Student: The target is a DUF4325 domain-containing protein from Neisseriales, possibly a single domain of it: MVTISVASKVKEAYTYENGRTVFNAINNEFEKGNDVELSFDGFTVIPSSFANGCFVVLLEKYGFDRIKQNLKIIHSTKQINQMIKSRLEFENVRINQM

The starting antibody Fv, numbered sequentially along each chain, is: VH: EVQLVESGGGLVKPGGSLKLSCTASGFTFSSYHMSWVRQTPEKRLEWVAFISKDGSKTYYPDTVKGRFTISRDNAENTLYLQMSSLKSEDTAIYYCARVLRGRFDYWGLGTTLTVSS VL: DIQMTQSPSSLSASLGGRVTITCKASQDINYGLAWYQHKPGKGPRLLIHYAFLLQPGIPSRFSGSGSGRDYSFSISNLEPEDVATYYCLQTYSGYSFGAGTKLELK

Folding the sequences together gives this model.
């Protein structure tokens, strides 16, 4: 289990590209076979653009069950958790129809 | 490990019918959507049919709708394509493809259909 | 229906070189694009999905990029095994292939 701080990877958790930077950090650990704890310490909200660049890309690569098993969100807020959940659930329904 | 083996291709006259089969091994067949894709003599790739993992949903492009029927037997790990009212433009190599989250991640070697008078 | 315009139709390049192939969609496809390699007598091989995600076992000298309607695929450090025809596939709405690019070595 490796802890990754969002604040250590990006100054802002705002843009799609900020999301892609965090995706790359998580993906590097997943490819090594490590589970990841992702810390949102220092952030209170994220927009859908960040969630799309990070979590939707993880969903496209690994699928929903793998994310649930290997990724934990820590030091988070209700808004951040709800944004991640809603984006993953919406996209997971669409992807499974395909 | 994943293997998809197509069979049933041949020479058919226009207006004829033919049924293709694809046998799957090396994965849990009933967990995946499946598709048929063909390559024309001009080397173009064309999607032909899609079937959901439980067989409840099927989709076709307009070019084959009403003439082709995709089906599956999950107990026998087999995918089928029933083709009727065949035309010369249906001449192609037909590939069985596994669908994973919207993409064709494994393909067979193909079976050739020639529609000629 | 989404139309995919793939270019060029053919390429000739040297061993160790780099090539780039492009696909343009008739509408935004939001990264719903895959790249395939096809050799005679074999089934197509998936190289890249979601525009830039490399399939397991595919060498990192293969890459993809783009967004919206405009997508690119590149091979660096060309090897003899890369001689093949390459296709893009949009997977955003239905399935539409590009016309293909035949790659040859000089």
């Amino acid at each position: 289990m490796v802890t990754i701080s969002v604040a250590s990877k990006v100054k802002e958790a705002y843009t799609y590209e900020n999301g892609r930077t965090v995706f790359n950090a998580i993906n590097n650990e997943f490819e090594k076979g490590n589970d990841v704890e992702l810390s949102f310490d220092g952030f209170t909200v994220i927009p859908s653009s960040f969630a799309n660049g990070c979590f939707v890309v993880l969903l496209e690569k690994y699928g929903f069950d793998r994310i649930k098993q290997n990724l934990k969100i820590i030091h988070s807020t209700k808004q951040i958790n709800q944004m991640i959940k809603s984006r993953l659930e919406f996209e997971n329904v669409r992807i499974n129809q395909m | 490990e994943v293997q998809l083996v197509e069979s049933g291709g041949g020479l058919v006259k226009p207006g004829g019918s033919l049924k293709l089969s694809c046998t799957a091994s090396g994965f849990t067949f009933s967990s995946y959507h499946m598709s048929w894709v063909r390559q024309t003599p001009e080397k173009r790739l064309e999607w032909v049919a899609f079937i959901s993992k439980d067989g409840s949903k099927t989709y076709y492009p307009d070019t084959v709708k009403g003439r082709f029927t995709i089906s599956r037997d999950n107990a026998e790990n087999t995918l089928y394509l029933q083709m009727s009212s065949l035309k010369s433009e249906d001449t192609a190599i037909y590939y069985c493809a596994r669908v994973l989250r919207g993409r064709f991640d494994y393909w067979g070697l193909g079976t050739t259909l020639t529609v000629s008078s | 229906d989404i139309q995919m315009t793939q270019s060029p139709s053919s390429l000739s390049a040297s061993l160790g070189g780099r090539v780039t192939i492009t696909c343009k969609a008739s509408q935004d496809i939001n990264y719903g694009l895959a790249w395939y390699q096809h050799k005679p007598g074999k089934g197509p091989r998936l190289l890249i999905h979601y525009a830039f995600l490399l399939q397991p076992g595919i060498p990192s000298r293969f890459s993809g990029s783009g967004s919206g309607r405009d997508y690119s695929f590149s091979i660096s450090n060309l090897e003899p095994e890369d001689v093949a025809t390459y296709y893009c596939l949009q997977t955003y709405s239905g399935y539409s292939f590009g016309a293909g690019t035949k790659l040859e070595l000089k």

Tutor: All structures and outcomes here are computed by a model, with no experimental measurement behind them.

Student: What does heavy Val99Ile with light His49Gln do? The valine grazes target Met98, and the framework histidine grazes target Glu60 and Lys61.

Tutor: The predicted effect is positive, so this becomes the working design. Heavy Ile99 still only grazes, but light Gln49 hydrogen-bonds to the target's Glu60 backbone. Its flexible amide may reach better than a ring, though neither mutation is tested alone.

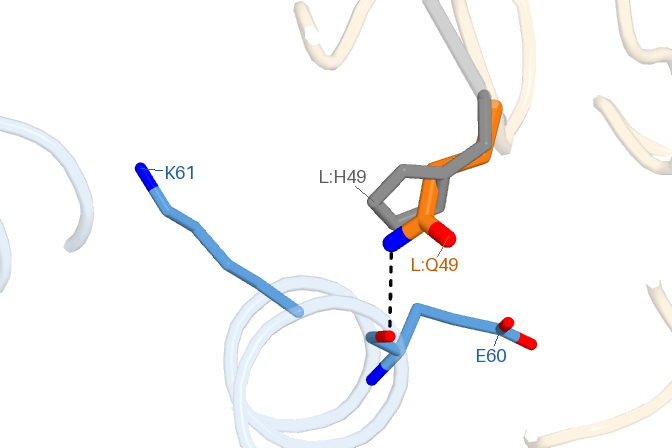
Light His49Gln beside target Glu60 and Lys61, with the old side chain gray, the new one orange and target residues blue. Dashes in these pictures mark polar contacts in a single prediction; the description keeps to bonds found in a majority of the models.

Student: And light Tyr50Phe/Tyr92Phe? Tyr50 rests against target Val57 and Glu60, while Tyr92 brushes target Arg94.

Tutor: Computed binding goes down. Of those contacts, only light Phe50 against Glu60 remains, and heavy Arg101 leaves target Tyr62. The missing hydroxyls may suit these charged surroundings, although neither makes an evident hydrogen bond.

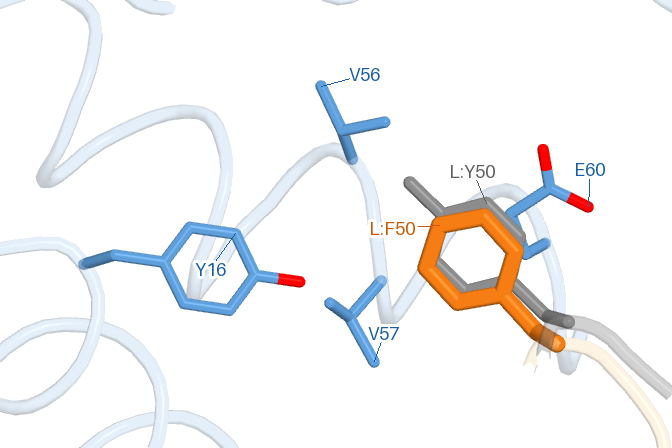
Light Tyr50Phe with target Tyr16, Val56, Val57 and Glu60.

Student: What about heavy His33Thr/Arg101Gln? His33 hydrogen-bonds to the target's Asn96 backbone. Arg101 bonds to the backbone of target Leu59, Glu60 and Lys61, and lies against Tyr62, Gly63 and Ile95.

Tutor: It badly underperforms in silico, and the model cannot place the antibody reliably. Arginine can donate hydrogen bonds to several carbonyls at a helix end, which shorter, neutral glutamine probably cannot match. The histidine's loss may contribute too.

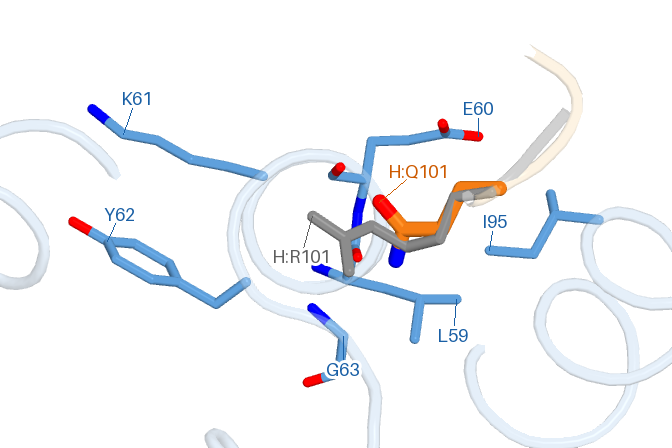
Heavy Arg101Gln, overlaid on the earlier pose, with target Leu59 through Gly63 and Ile95.

Student: Suppose light Tyr50Phe is paired with light Tyr95Ala, replacing a ring that sits against target Met98?

Tutor: The predicted effect is negative. Light Phe50 keeps both its neighbors, but light Ala95 hardly reaches Met98, and heavy Tyr59 loses touch with it. Less cover for that hydrophobic side chain is a plausible cost, though the phenylalanine could share the blame.

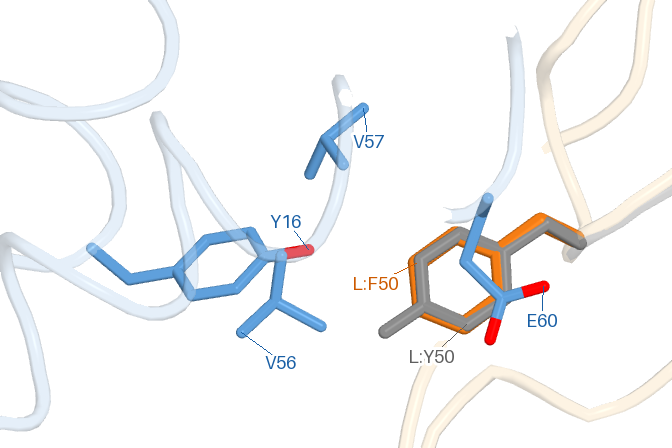
Light Tyr50Phe among target Tyr16, Val56, Val57 and Glu60.

Student: How does heavy His33Lys/Gly102Glu fare? Besides the histidine's bond to target Asn96, there is a backbone-to-backbone bond from Gly102 to target Met98.

Tutor: It is far less likely to bind, by the model, with no dependable pose. Lysine may not reproduce the ring's bonding geometry, and glutamate could be repelled by the nearby carboxylate that ends the modelled target chain.

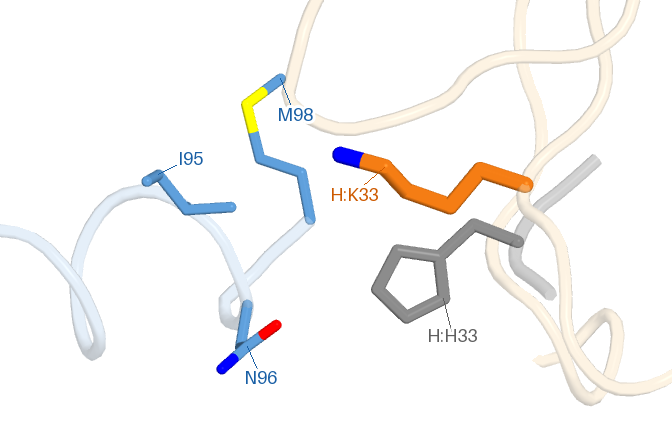
Heavy His33Lys near target Ile95, Asn96 and Met98.

Student: Take heavy Phe50Tyr with light Leu53Tyr. The phenylalanine touches target Met98, and the leucine nestles among target Phe23, Val57 and Lys61.

Tutor: Computed binding falls steeply, and the placement becomes uncertain. Both sites are largely hydrophobic, so an added hydroxyl may be buried without a partner, or a ring may crowd the leucine's niche.

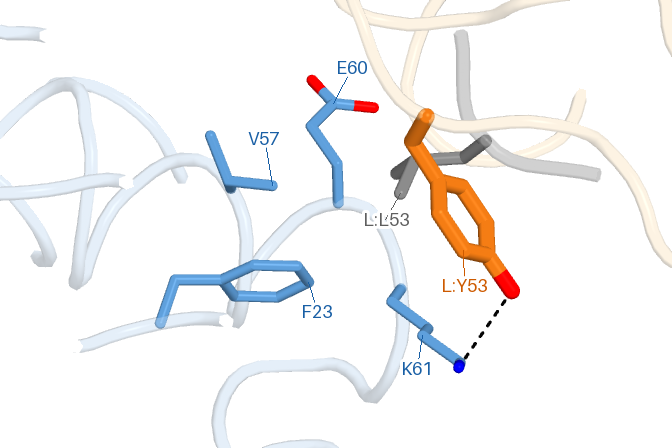
Light Leu53Tyr with target Phe23, Val57, Glu60 and Lys61.

Student: What happens with heavy Arg103Gln and light Gln49Trp? The arginine forms a salt bridge with target Glu60, whose backbone the glutamine bonds to.

Tutor: The predicted effect is strongly negative, and no convincing complex emerges. Presumably removing a positive charge and inserting a bulky indole disrupts the polar network around Glu60.

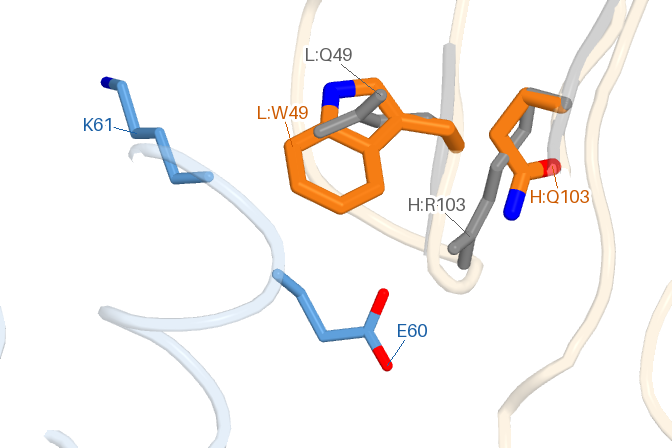
Light Gln49Trp and heavy Arg103Gln, overlaid on the earlier pose, beside target Glu60 and Lys61.

Student: And light Tyr50Arg/Phe52Tyr? Tyr50 covers target Val57 and Glu60, and Phe52 lies against target Arg20 and Val57.

Tutor: This variant underperforms by a wide margin in silico, without a trustworthy pose. Arginine may be a poor substitute for a flat ring over valine, even with an acid nearby, but this pair alone cannot assign the blame.

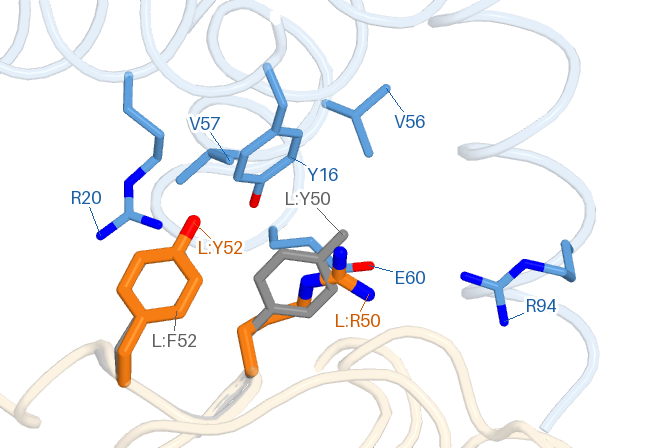
Light Tyr50Arg/Phe52Tyr, overlaid on the earlier pose, with target Tyr16, Arg20, Val57 and Glu60.

Student: What about heavy Gly102Arg with light Gly32Arg? The heavy glycine has its backbone bond to target Met98, and the light one has no lasting contact.

Tutor: Computed binding goes up, and both join the working design. Light Arg32 forms salt bridges with target Glu60 and Glu91. Heavy Arg102 lies along target Arg94, Ile95 and Met98, bonding to the methionine's backbone, and heavy Arg103 bonds to the Glu60 backbone. Both new arginines approach the positive Arg94, but the added bridges and packing seem to outweigh any repulsion.

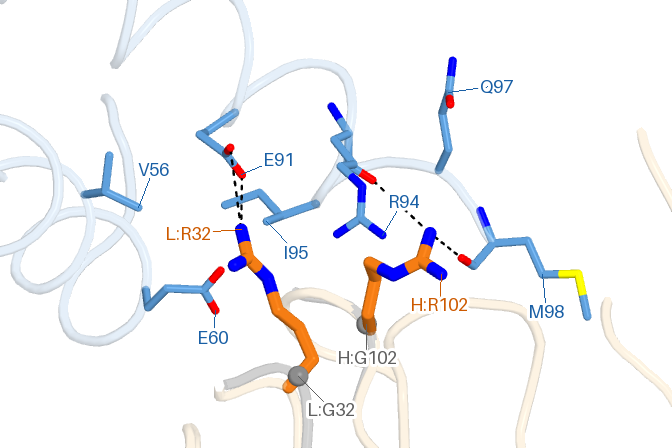
Heavy Gly102Arg and light Gly32Arg with target Glu60, Glu91, Arg94, Ile95 and Met98.

Student: Then how does heavy Arg102Asn/Arg103Tyr compare, replacing the arginines at target Arg94, Ile95, Met98 and Glu60?

Tutor: It is much less likely to bind, by the model. Heavy Asn102 makes only a bond to the target's Ile95 backbone, heavy Tyr103 scarcely meets Glu60, and heavy His33 loses its bond to target Asn96. The lost reach and positive charge probably cost more than relief from Arg94 gains.

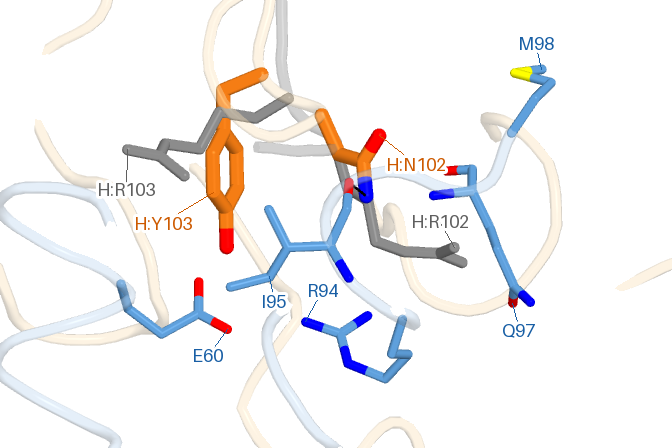
Heavy Arg102Asn/Arg103Tyr with target Glu60, Arg94, Ile95 and Met98.

Student: And heavy Arg101Leu/Arg102Pro? Arg101 bonds to the backbone of target Glu60 and Lys61, and Arg102 to that of target Met98.

Tutor: Computed binding drops sharply, leaving the pose unresolved. Leucine's side chain cannot hydrogen-bond, while proline lacks a backbone NH and restricts the loop. Either could undo the grip of heavy CDR3.

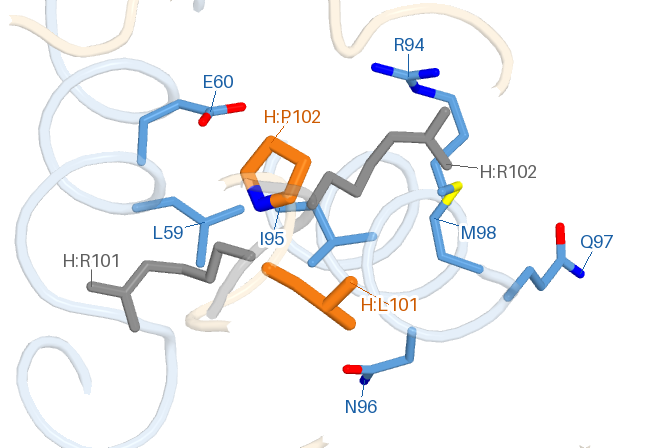
Heavy Arg101Leu/Arg102Pro with target Leu59, Glu60 and Arg94 through Met98.

Student: What does heavy Tyr59Leu with light Phe52Tyr do? The tyrosine contacts target Met98, and the phenylalanine contacts target Arg20 and Val57.

Tutor: It outperforms in silico and becomes the working design. Light Tyr52 keeps Arg20, leaves Val57 and hydrogen-bonds to target Tyr16, so its hydroxyl may help. That points to light Tyr50Arg as the earlier pair's likelier problem.

Heavy Leu59 still touches target Met98, with heavy His33 replacing heavy Trp47 there. Heavy Lys57 gains a bond to the target's Gln97 backbone, and heavy Arg102 shifts its bond from Met98 to the Arg94 backbone. Either mutation could drive the gain.

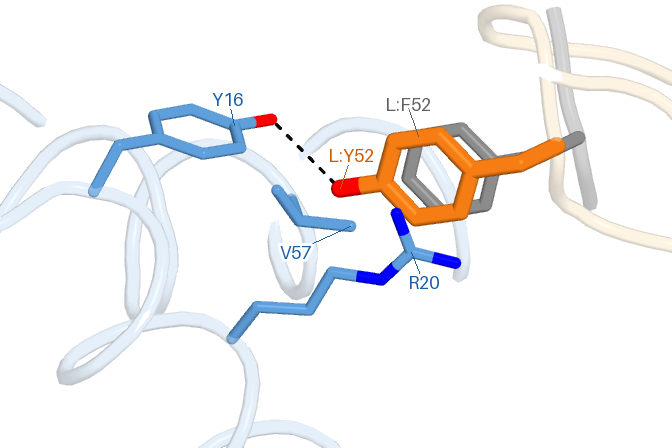
Light Phe52Tyr with target Tyr16, Arg20 and Val57.

Student: Consider heavy Arg102Pro with light Tyr92Phe. The arginine bonds to target Arg94 and leans on Ile95, while the tyrosine just skims Arg94.

Tutor: The predicted effect is severely negative, with no settled pose. Light Tyr92Phe appears earlier in a milder loss, so I suspect the proline, which removes the arginine's contacts and may distort the loop.

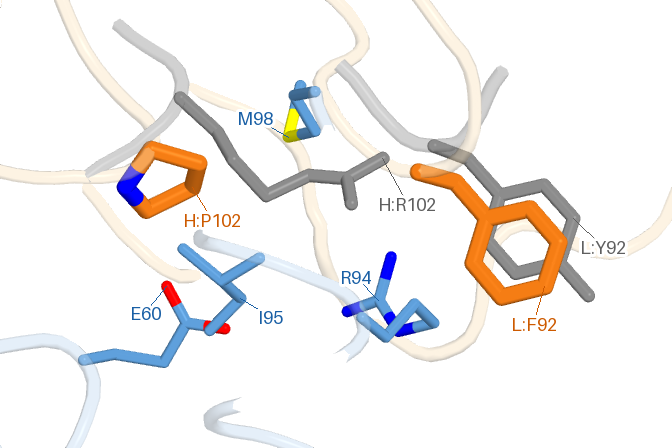
Heavy Arg102Pro and light Tyr92Phe with target Glu60, Arg94, Ile95 and Met98.

Student: How about heavy His33Thr with light Tyr31Phe? The histidine engages target Asn96 and Met98, and the tyrosine rests on target Tyr16.

Tutor: Computed binding goes down. Light Phe31 stays on Tyr16, but heavy Thr33 loses the Asn96 bond and only brushes Met98, probably being too short. Heavy Lys57, heavy Arg102 and light Gln49 also lose their bonds to the target backbone. Still, a pose survives, suggesting heavy Arg101Gln is the larger problem in the earlier threonine variant.

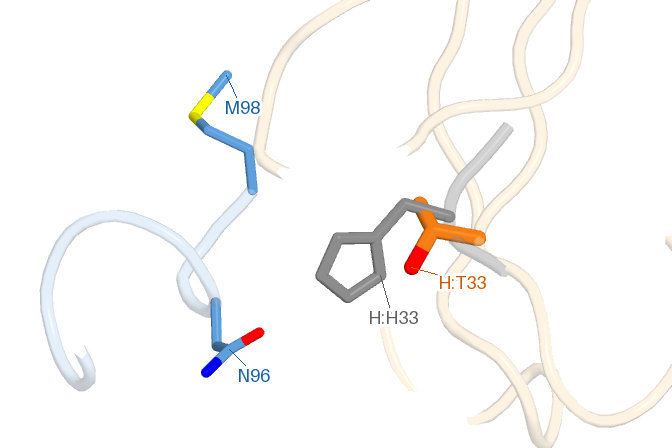
Heavy His33Thr beside target Asn96 and Met98.

Student: And light Tyr31Asn/Tyr52Phe? Both tyrosines meet target Tyr16, the first by packing and the second by a hydrogen bond.

Tutor: This one underperforms in silico. Light Asn31 hardly reaches Tyr16, and light Phe52 lies against target Arg20 and Val57 without the bond. Loosening both holds on Tyr16 likely outweighs a new bond from light Tyr92's backbone to target Arg94.

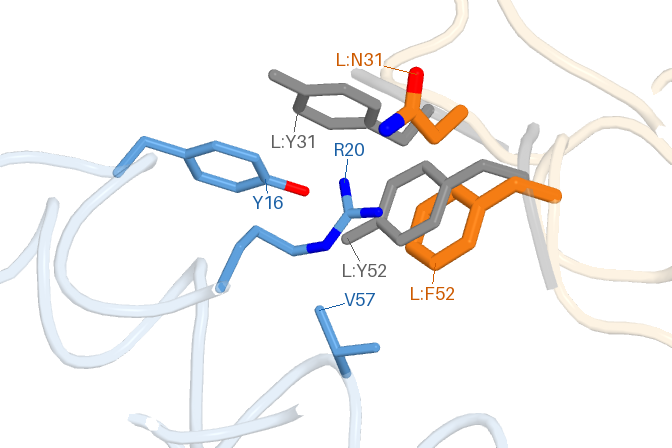
Light Tyr31Asn/Tyr52Phe with target Tyr16, Arg20 and Val57.

Student: What about light Tyr52Trp/Leu53Phe? The tyrosine engages target Tyr16 and Arg20, and the leucine sits among target Phe23, Val57 and Lys61.

Tutor: By the model, it is far less likely to bind. Light Trp52 spreads over Arg20, Phe23 and Val57 but loses the Tyr16 bond, while light Phe53 gives up Val57. Two enlarged neighbors may crowd each other, though the contacts don't fully explain so large a drop.

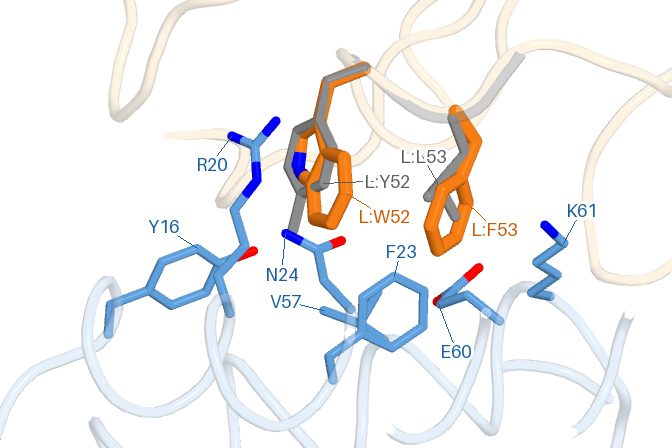
Light Tyr52Trp/Leu53Phe with target Tyr16, Arg20, Phe23, Val57 and Lys61.

Student: Which design comes out best overall?

Tutor: The working design, carrying heavy Tyr59Leu/Val99Ile/Gly102Arg and light Gly32Arg/His49Gln/Phe52Tyr. Its computed binding is far above the start's, with a confidently modelled interface: VH: EVQLVESGGGLVKPGGSLKLSCTASGFTFSSYHMSWVRQTPEKRLEWVAFISKDGSKTLYPDTVKGRFTISRDNAENTLYLQMSSLKSEDTAIYYCARILRRRFDYWGLGTTLTVSS VL: DIQMTQSPSSLSASLGGRVTITCKASQDINYRLAWYQHKPGKGPRLLIQYAYLLQPGIPSRFSGSGSGRDYSFSISNLEPEDVATYYCLQTYSGYSFGAGTKLELK

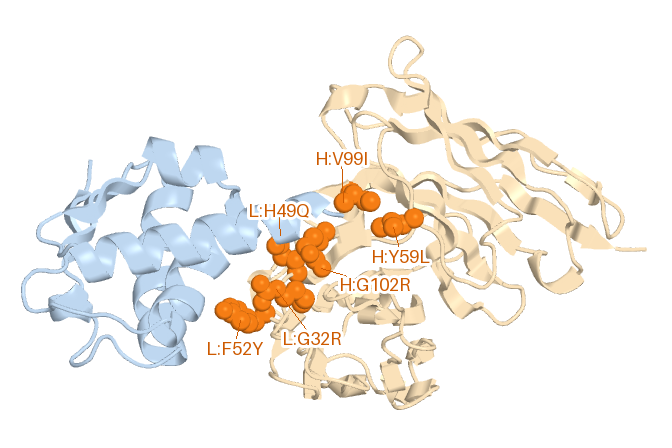
The final complex, with the target pale blue, the binder pale orange and side chains that differ from the start as orange spheres.

Student: So what does this target want from a binder?

Tutor: Allowing that mutations come in pairs, the predictions favor positive charge and hydrogen-bond donors around target Glu60, Lys61 and Glu91: arginines at heavy 101, heavy 103 and light 32, and glutamine at light 49.

At the target's C-terminal end, they favor heavy Arg102 along Arg94 and Ile95, heavy His33 at the Asn96 backbone, and heavy Phe50, heavy Leu59 and light Tyr95 around Met98. Across target Tyr16, Arg20, Phe23 and Val57, they favor tyrosines at light 31, 50 and 52, with a compact leucine at light 53.

They disfavor variants that remove the heavy CDR3 arginines, put proline or glutamate at heavy 102, replace heavy His33, strip the light tyrosines of rings or hydroxyls, or bring bulky aromatics to light 49 or 53.